# Design review: a nanobody against adenosylmethionine decarboxylase

The starting design was a 126-residue nanobody (VHH) with no reliably predicted position on its target, the adenosylmethionine decarboxylase of Candidatus Saccharibacteria. All structures and binding outcomes described here were computed, not measured.

Target sequence: MQDNQNKLSIVDQDSTLRIYNLDLRHKVRGLWDENIPLINHTVIEARGLPDEFLNSSKLLKDACDAFCRDTGLSVVERRIHQFEPIGKTVFYVLEESHLSMHTWPESGYLHMDLVTCTKKEKEPLDVAAIFNRHFQPSHIRYIKLKY

Starting nanobody: QVQLVESGGGLVQPGGSLRLSCAASGSNSKEWLRGWYRQAPGKQRELVAHITTNDNKYYADSVKGRFTISRDNAKNTVYLQMNSLKPEDTAVYYCNELTLDGTSTYTDGYIYYTSWGQGTQVTVSS

Predicted complex (target, then binder):
């Protein structure tokens, strides 16, 4: 399931929208009040994670806490939901907005959704490095949307 | 596929020094992070130090001030200079790299993959 085939379009003659590192802020701000916060929306997909890690509330919490610490995110509240028979959803309320994770232990797969309203940007390699430090996957896909 | 070859491990007395090397081949990627993990018997593997192509460096608290990570781009090699070695530094040291996939397009996002070396033993003993 390679995302090279994931093509979306919002252009009339080219109906393909490519969202992997899309910055919409400069295009739409003329239509919106400047008092609206700027949003950074990061999606991380990871493969090659052990099922015992992906199905452990403690290991996921420890890794996510460390990720937040090392990326400078302040955790306010945490919720972890266990699905039957396996898999978890982890939701973190952050001072900066939120982070969620969803795991599929049977596939060695984790999806992370990070939304922040900060002007600070981190380079994809720097974020991937922090993620790799605490999750140690075989592959990371990083997608950033700004609006 | 990146292949990583470590060298420079060995036996050394407490207070001594070693320099580990990690040479990479098989990739022309312009973005990578490479570094060292270590694993002592009965313990989990832990990150020791890493360096990125942006020259960002990280050191575990237990090695700060004693270990220095550096790179030689011409040789595609990362070095770990280990000074003031202690018995608790005894472990197998593994080179690890996170590599931006050179075949990625902007439609794929940023795809990174990990590679591991075979490990080199460092023993600090009287």
């Amino acid at each position: 399931m390679q995302d090279n085939q994931n093509k979306l379009s919002i252009v009339d003659q080219d109906s393909t929208l490519r969202i992997y590192n899309l910055d919409l802020r400069h295009k739409v701000r003329g239509l919106w009040d400047e008092n609206i916060p700027l949003i950074n929306h990061t999606v991380i997909e990871a493969r090659g994670l052990p099922d015992e890690f992906l199905n452990s509330s403690k290991l996921l919490k420890d890794a996510c806490d460390a990720f937040c610490r090392d990326t400078g995110l302040s955790v306010v509240e945490r919720r972890i939901h266990q699905f039957e028979p396996i898999g978890k959803t982890v939701f973190y309320v952050l001072e900066e907005s939120h982070l969620s994770m969803h795991t599929w232990p049977e596939s060695g797969y984790l999806h992370m959704d990070l939304v922040t309203c900060t002007k600070k940007e981190k380079e994809p390699l720097d974020v991937a490095a922090i993620f790799n430090r605490h999750f140690q996957p075989s592959h990371i896909r990083y997608i950033k949307l700004k609006y | 596929q990146v292949q990583l070859v470590e060298s420079g491990g060995g036996l050394v007395q407490p207070g001594g020094s070693l320099r580990l090397s990690c040479a990479a081949s098989g990739s022309n990627s312009k973005e990578w992070l490479r570094g060292w993990y270590r694993q002592a018997p009965g313990k989990q593997r832990e990150l020791v130090a890493h360096i990125t192509t942006n020259d960002n460096k990280y050191y575990a608290d237990s090695v700060k001030g004693r270990f220095t990570i550096s790179r030689d781009n011409a040789k595609n090699t990362v070095y770990l200079q280990m000074n003031s070695l202690k018995p608790e530094d005894t472990a197998v040291y593994y080179c690890n790299e996170l590599t931006l996939d050179g075949t990625s397009t902007y439609t794929d996002g940023y795809i990174y993959y990990t590679s591991w070396g075979q490990g080199t033993q460092v023993t600090v003993s009287s």

Residues are numbered sequentially along each chain, not by an antibody convention. All mutations were in the binder.

## Trial 1: Positions 108 and 111

Mutating aspartate 108 to isoleucine and isoleucine 111 to leucine, both in CDR3, was predicted to impair binding. Neither the start nor the variant could be placed with confidence, so contacts offered no explanation. The start remained the best design so far.

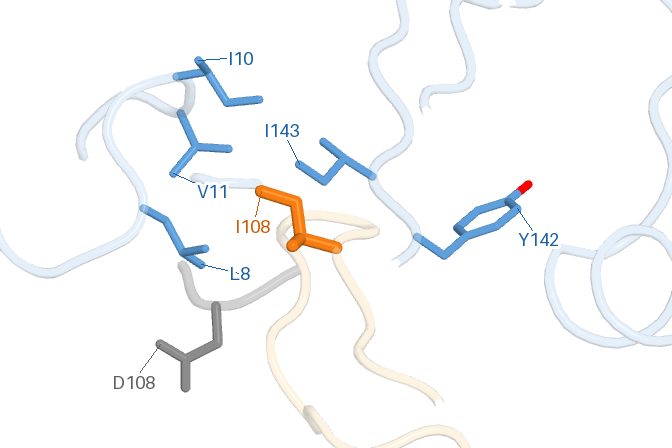
Aspartate 108 to isoleucine near target Ile10, Tyr142 and Ile143, with the old binder laid onto the new pose (old side chain gray, new orange, target blue). Each close-up shows one of several predicted models, with close polar atoms joined by dashes; some don't hold up in repeat predictions, and the text doesn't count them.

## Trial 2: Positions 113 and 114

Further along CDR3, tyrosine 113 to glutamine with threonine 114 to histidine was computed to be unfavorable. The pair removed one ring and added another next door, but the binder's placement stayed uncertain and the cause unclear. Neither mutation was kept.

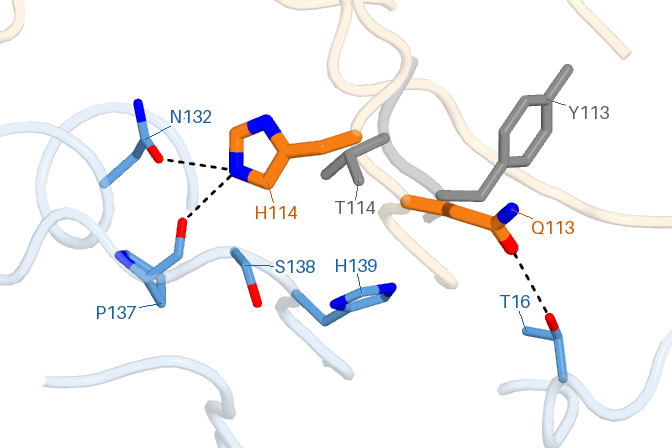
Tyrosine 113 to glutamine and threonine 114 to histidine near target Asn132, Ser138 and His139, with the old binder laid onto the new pose.

## Trial 3: Positions 96 and 98

Asparagine 96 to leucine and leucine 98 to glutamine were together predicted to be damaging. They reversed the order of a polar and a hydrophobic side chain at the beginning of CDR3. There was again no dependable complex to interpret, and the start was retained.

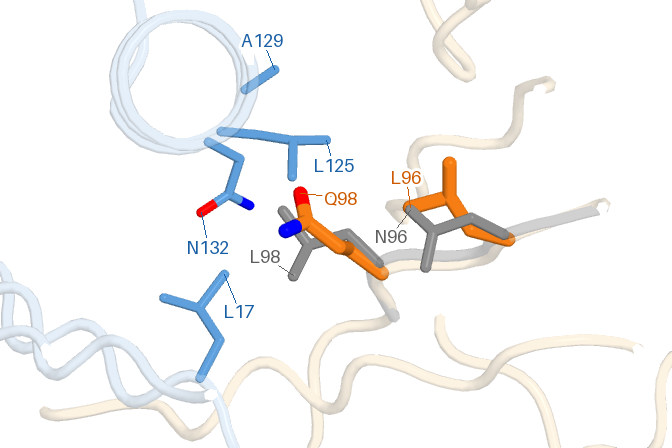
Asparagine 96 to leucine and leucine 98 to glutamine near target Leu125, Ala129 and Asn132, with the old binder laid onto the new pose.

## Trial 4: Positions 50 and 113

Histidine 50 to tryptophan in CDR2, paired with tyrosine 113 to threonine, was predicted to impair binding. Enlarging one side chain and shrinking the other left the binding mode unresolved, and both mutations were dropped.

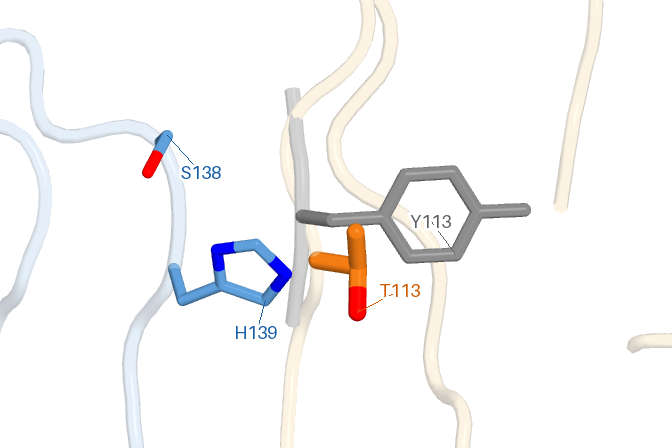
Tyrosine 113 to threonine beside target Ser138 and His139.

## Trial 5: Positions 109 and 111

Glycine 109 to threonine and isoleucine 111 to glutamine, in CDR3, were predicted to improve binding. The nanobody now took a defined position, with Thr109 resting against Arg141 and Ile143 on a target strand and Gln111 grazing target Ile140 and Arg141.

Threonine favors an extended backbone far more than flexible glycine does, so it may have prepared CDR3 to lie along that strand. Glutamine may have suited a lightly contacting position better than hydrophobic isoleucine. Neither was tested alone, and both were carried forward.

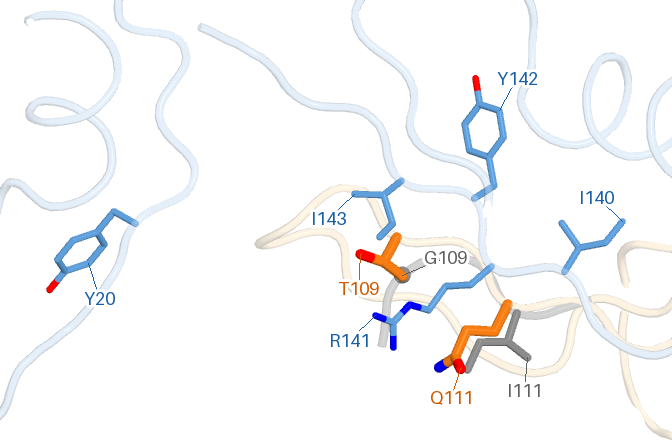
Glycine 109 to threonine and isoleucine 111 to glutamine beside target Ile140, Arg141 and Ile143.

## Trial 6: Positions 33 and 114

Leucine 33 to valine in CDR1, with threonine 114 to asparagine, was computed to be favorable. Leu33 had contacted Ala129 on a target helix, whereas Val33 met both Ala129 and Leu125. Asn114 kept the backbone pairing with target Ser138 and the hydrogen bond to the Pro137 backbone, but traded a side-chain bond to the Ser138 backbone for one to Asn132.

Elsewhere, binder Arg45 gained a hydrogen bond to target Gln136, and binder Thr52 eased away from Leu125. The longer amide plausibly helped by linking the target's helix and loop, though valine may have contributed too. Both mutations were kept.

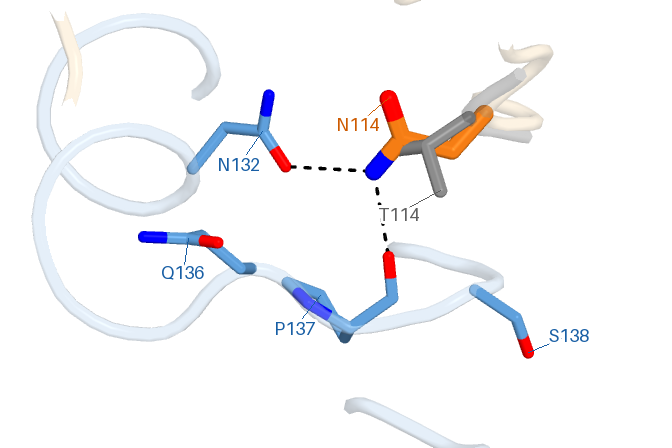
Threonine 114 to asparagine among target Asn132, Gln136, Pro137 and Ser138.

## Trial 7: Positions 112 and 113

Tyrosine 112 to asparagine with tyrosine 113 to tryptophan was predicted to be severely damaging. Tyr112 had lain against target Leu125, Ala128 and Ile140, hydrogen bonding to the backbones of Leu125 and Ile140, while Tyr113 leaned on target His139. The variant lost its defined placement and was discarded. A small polar side chain probably covered that hydrophobic patch poorly, although the bulky tryptophan could also have interfered.

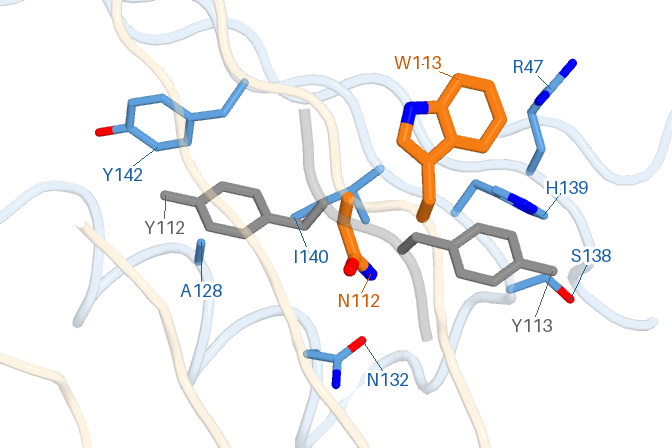
Tyrosine 112 to asparagine and tyrosine 113 to tryptophan near target Ala128, His139 and Ile140.

## Trial 8: Positions 52 and 114

Threonine 52 to tyrosine in CDR2 and asparagine 114 to leucine were computed to be strongly unfavorable. No reliable complex remained. Leucine could not supply the side-chain hydrogen bonds that Asn114 had made to target Asn132 and Pro137, and tyrosine may have been too large where Thr52 had skimmed target Leu125. Either could have been responsible, and neither was kept.

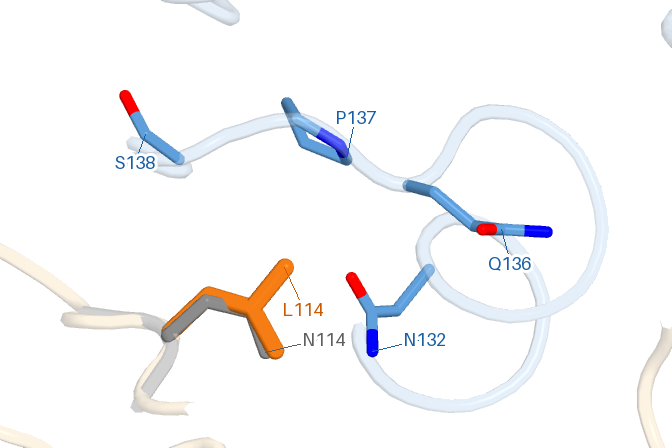
Asparagine 114 to leucine near target Asn132, Pro137 and Ser138, with the variant laid onto the earlier design's pose.

## Trial 9: Positions 54 and 108

Asparagine 54 to proline in CDR2, with aspartate 108 to leucine, was predicted to impair binding. Asn54 had made no persistent contact, and Pro54 only brushed target Leu125. Leu108 preserved the backbone pairing with target Lys144 and still lay against Lys144 and Lys146, but lost the aspartate's salt bridge to Lys146. That loss may have mattered in this design, or proline may have strained CDR2. The pair was set aside.

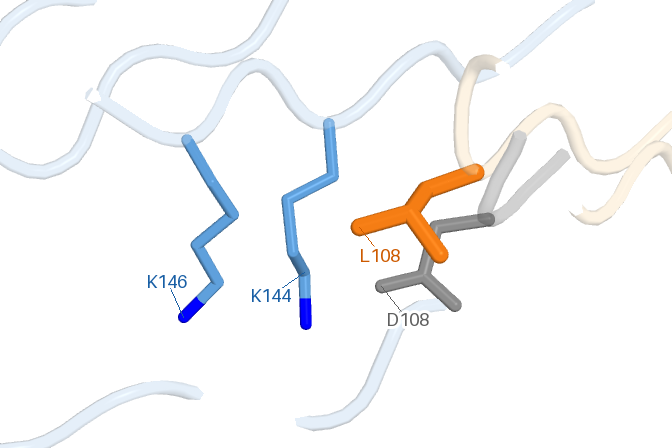
Aspartate 108 to leucine beside target Lys144 and Lys146.

## Trial 10: Positions 112 and 113

Tyrosine 112 to phenylalanine with tyrosine 113 to lysine was predicted to be highly advantageous. Lacking the hydroxyl, Phe112 gave up the hydrogen bond to the target's Leu125 backbone. It retained the contacts with Leu125, Ala128 and Ile140, kept its backbone pairing with Ile140, and also reached Pro124. Lys113 rested on target His139, as tyrosine had.

A wholly nonpolar ring may have fitted this hydrophobic patch better, since a buried hydrogen bond does not always repay the cost of shedding water. The lysine's share could not be separated. Both mutations entered the best design so far.

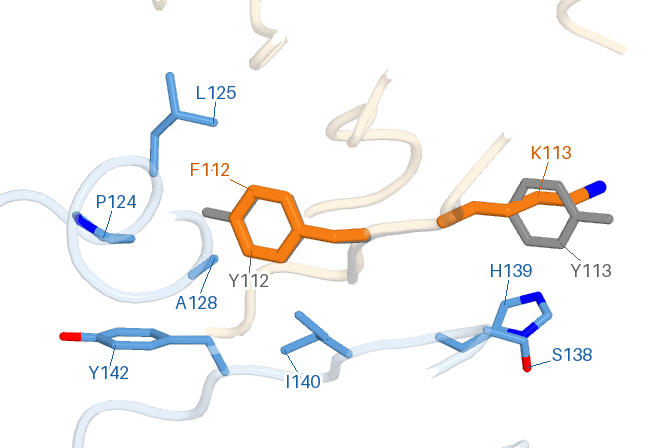
Tyrosine 112 to phenylalanine and tyrosine 113 to lysine among target Pro124, Leu125, Ala128, His139 and Ile140.

## Trial 11: Positions 58 and 98

Tyrosine 58 to tryptophan in CDR2 and leucine 98 to aspartate were predicted to impair binding greatly. Tyr58 had lain against target Arg133, and Leu98 against target Ala128, Asn132 and Ile140. The variant could not be positioned reliably and was dropped. Putting a charge on a largely nonpolar surface was a likely cause, though the larger ring at 58 was not ruled out.

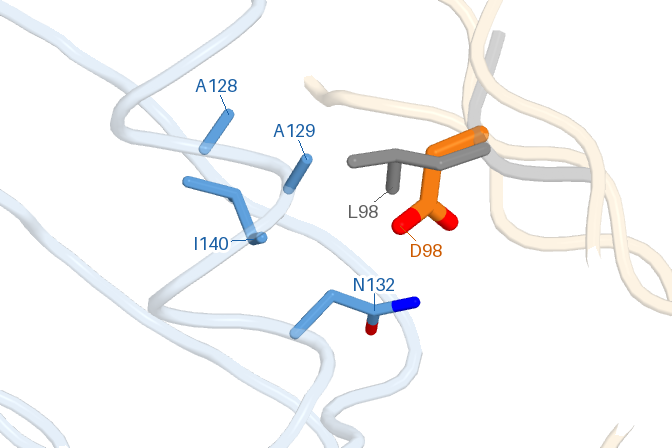
Leucine 98 to aspartate near target Ala128, Asn132 and Ile140, with the variant laid onto the earlier design's pose.

## Trial 12: Positions 50 and 58

Histidine 50 to lysine with tyrosine 58 to glycine was computed to be very unfavorable. Both original residues had engaged target Arg133, His50 through a hydrogen bond and Tyr58 through close contact. Lys50 merely grazed target Ala129, Gly58 made no lasting contact, and binder Tyr37 lost its bond to the target's Asn132 backbone. The pair appeared to dismantle the seat for Arg133 while bringing a like charge nearby, and it was rejected.

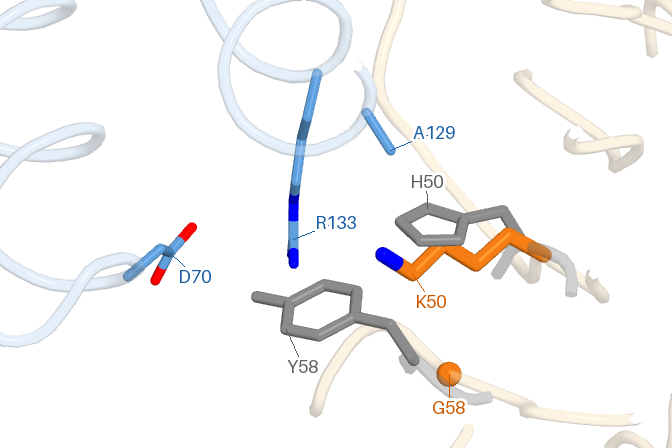
Histidine 50 to lysine and tyrosine 58 to glycine near target Asp70, Ala129 and Arg133.

## Trial 13: Positions 105 and 108

In CDR3, threonine 105 to serine and aspartate 108 to glycine were predicted to be tolerated, leaving binding about unchanged. Position 105 had no consistent target contact before or after. Gly108 kept the backbone bond to target Lys144 but no longer nestled against it, and binder Thr109 lost contact with target Ile143.

By this stage Asp108 no longer showed its salt bridge to target Lys146, which may explain why its side chain was dispensable. With no gain, the best design so far stood.

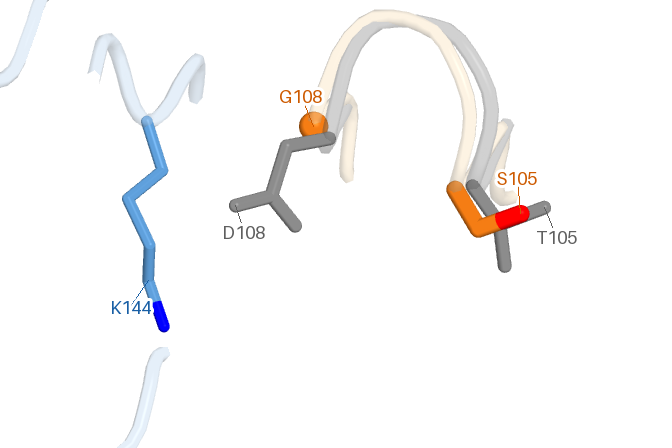
Threonine 105 to serine and aspartate 108 to glycine, shown with target Lys144.

## Trial 14: Positions 112 and 114

Phenylalanine 112 to leucine with asparagine 114 to glycine was predicted to be severely damaging. The pair removed both the ring covering target Pro124, Leu125, Ala128 and Ile140 and the amide bonded to target Asn132 and Pro137. The binding mode became uncertain, and the two losses could not be weighed separately. Both mutations were discarded.

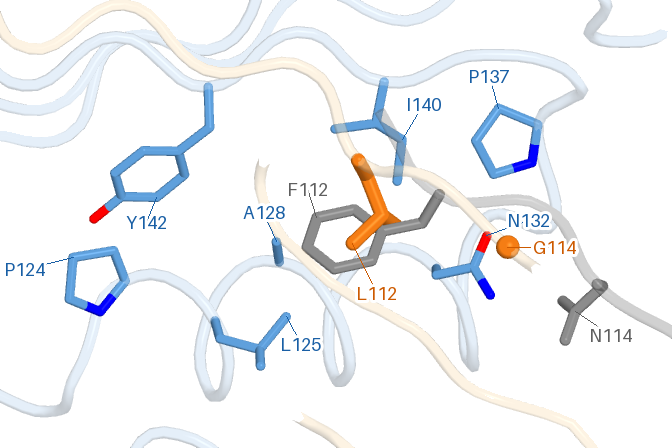
Phenylalanine 112 to leucine and asparagine 114 to glycine near target Pro124, Leu125, Asn132 and Ile140.

## Trial 15: Positions 98 and 106

Leucine 98 to proline and tyrosine 106 to glycine were computed to be strongly unfavorable, leaving no trustworthy complex. Tyr106 had only brushed target Arg18, so losing Leu98 from target Ala128, Asn132 and Ile140 seemed the likelier cause, consistent with trial 11. Proline and glycine could also each have altered the shape of CDR3. Neither was kept.

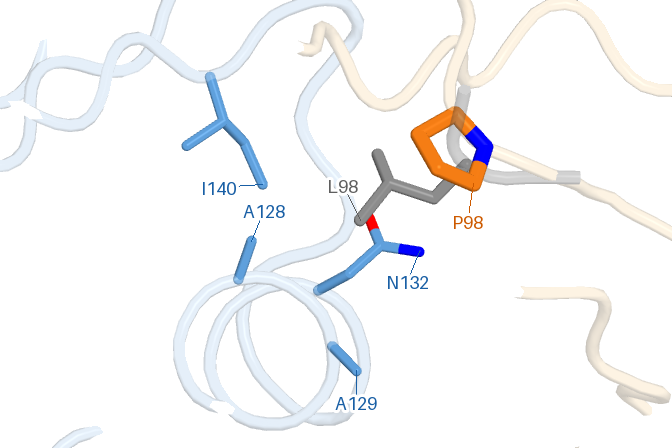
Leucine 98 to proline near target Ala128, Asn132 and Ile140, with the variant laid onto the earlier design's pose.

## Trial 16: Positions 107 and 108

Threonine 107 to methionine with aspartate 108 to glutamine was predicted to impair binding. Thr107 had lightly touched target Ile143 and Lys144, whereas Met107 settled against Ile143 and Leu145 and formed a backbone bond with Lys144. Gln108 kept the aspartate's contacts with Lys144 and added target Lys146. These richer contacts did not explain the outcome, and the pair was dropped.

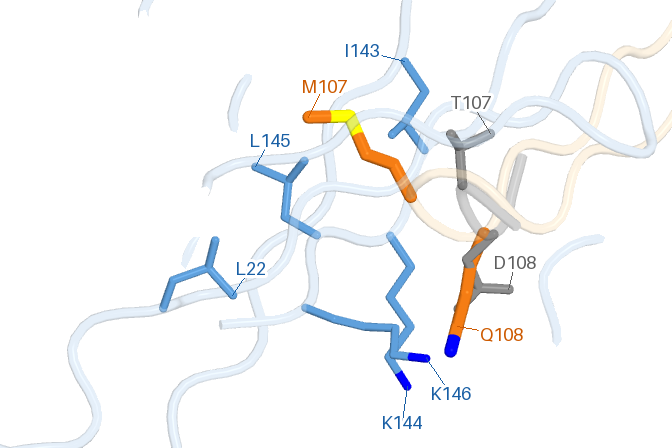
Threonine 107 to methionine and aspartate 108 to glutamine beside target Ile143, Lys144, Leu145 and Lys146.

## The final design and what the target wants

The best design overall came from trial 10 and was predicted to bind far better than the start, through a confidently modelled interface. It carried Val33, Thr109, Gln111, Phe112, Lys113 and Asn114.

Final nanobody: QVQLVESGGGLVQPGGSLRLSCAASGSNSKEWVRGWYRQAPGKQRELVAHITTNDNKYYADSVKGRFTISRDNAKNTVYLQMNSLKPEDTAVYYCNELTLDGTSTYTDTYQFKNSWGQGTQVTVSS

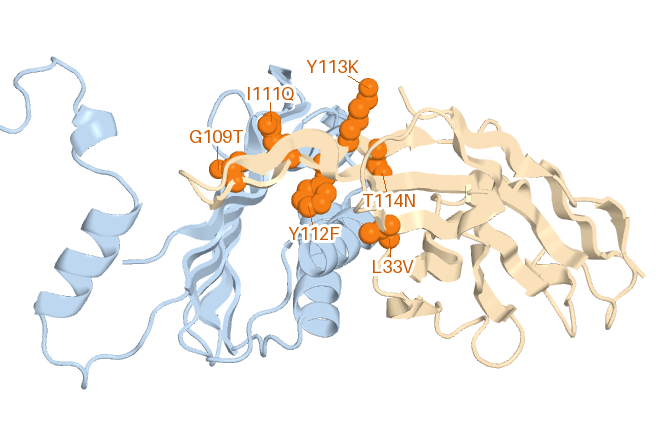
The final complex, with the target pale blue, the binder pale orange and side chains that differ from the start as orange spheres.

The predictions favored a CDR3 running alongside the target's strand, with binder positions 108, 110, 112 and 114 paired backbone to backbone with target Lys144, Tyr142, Ile140 and Ser138. Strand-friendly threonine at 109 and polar residues at 111 and 113 suited this arrangement, while the side chains at 105 and 108 could be trimmed.

For the target's hydrophobic patch of Pro124, Leu125, Ala128, Ala129 and Ile140, they favored a nonpolar ring at 112, leucine at 98 and valine at 33, alongside the unmutated Tyr110. Target Asn132 took hydrogen bonds from binder Asn114, Asn96 and Tyr37. Target Arg133 was held by binder His50 and Tyr58 with framework Tyr37 and Leu47, and target Gln136 bonded to framework Arg45.

The predictions argued against losing the ring at 112 or the amide at 114, placing a charge or proline at 98, and stripping away the partners of target Arg133. Because every mutation was tested in a pair, these single-position preferences remain inferences.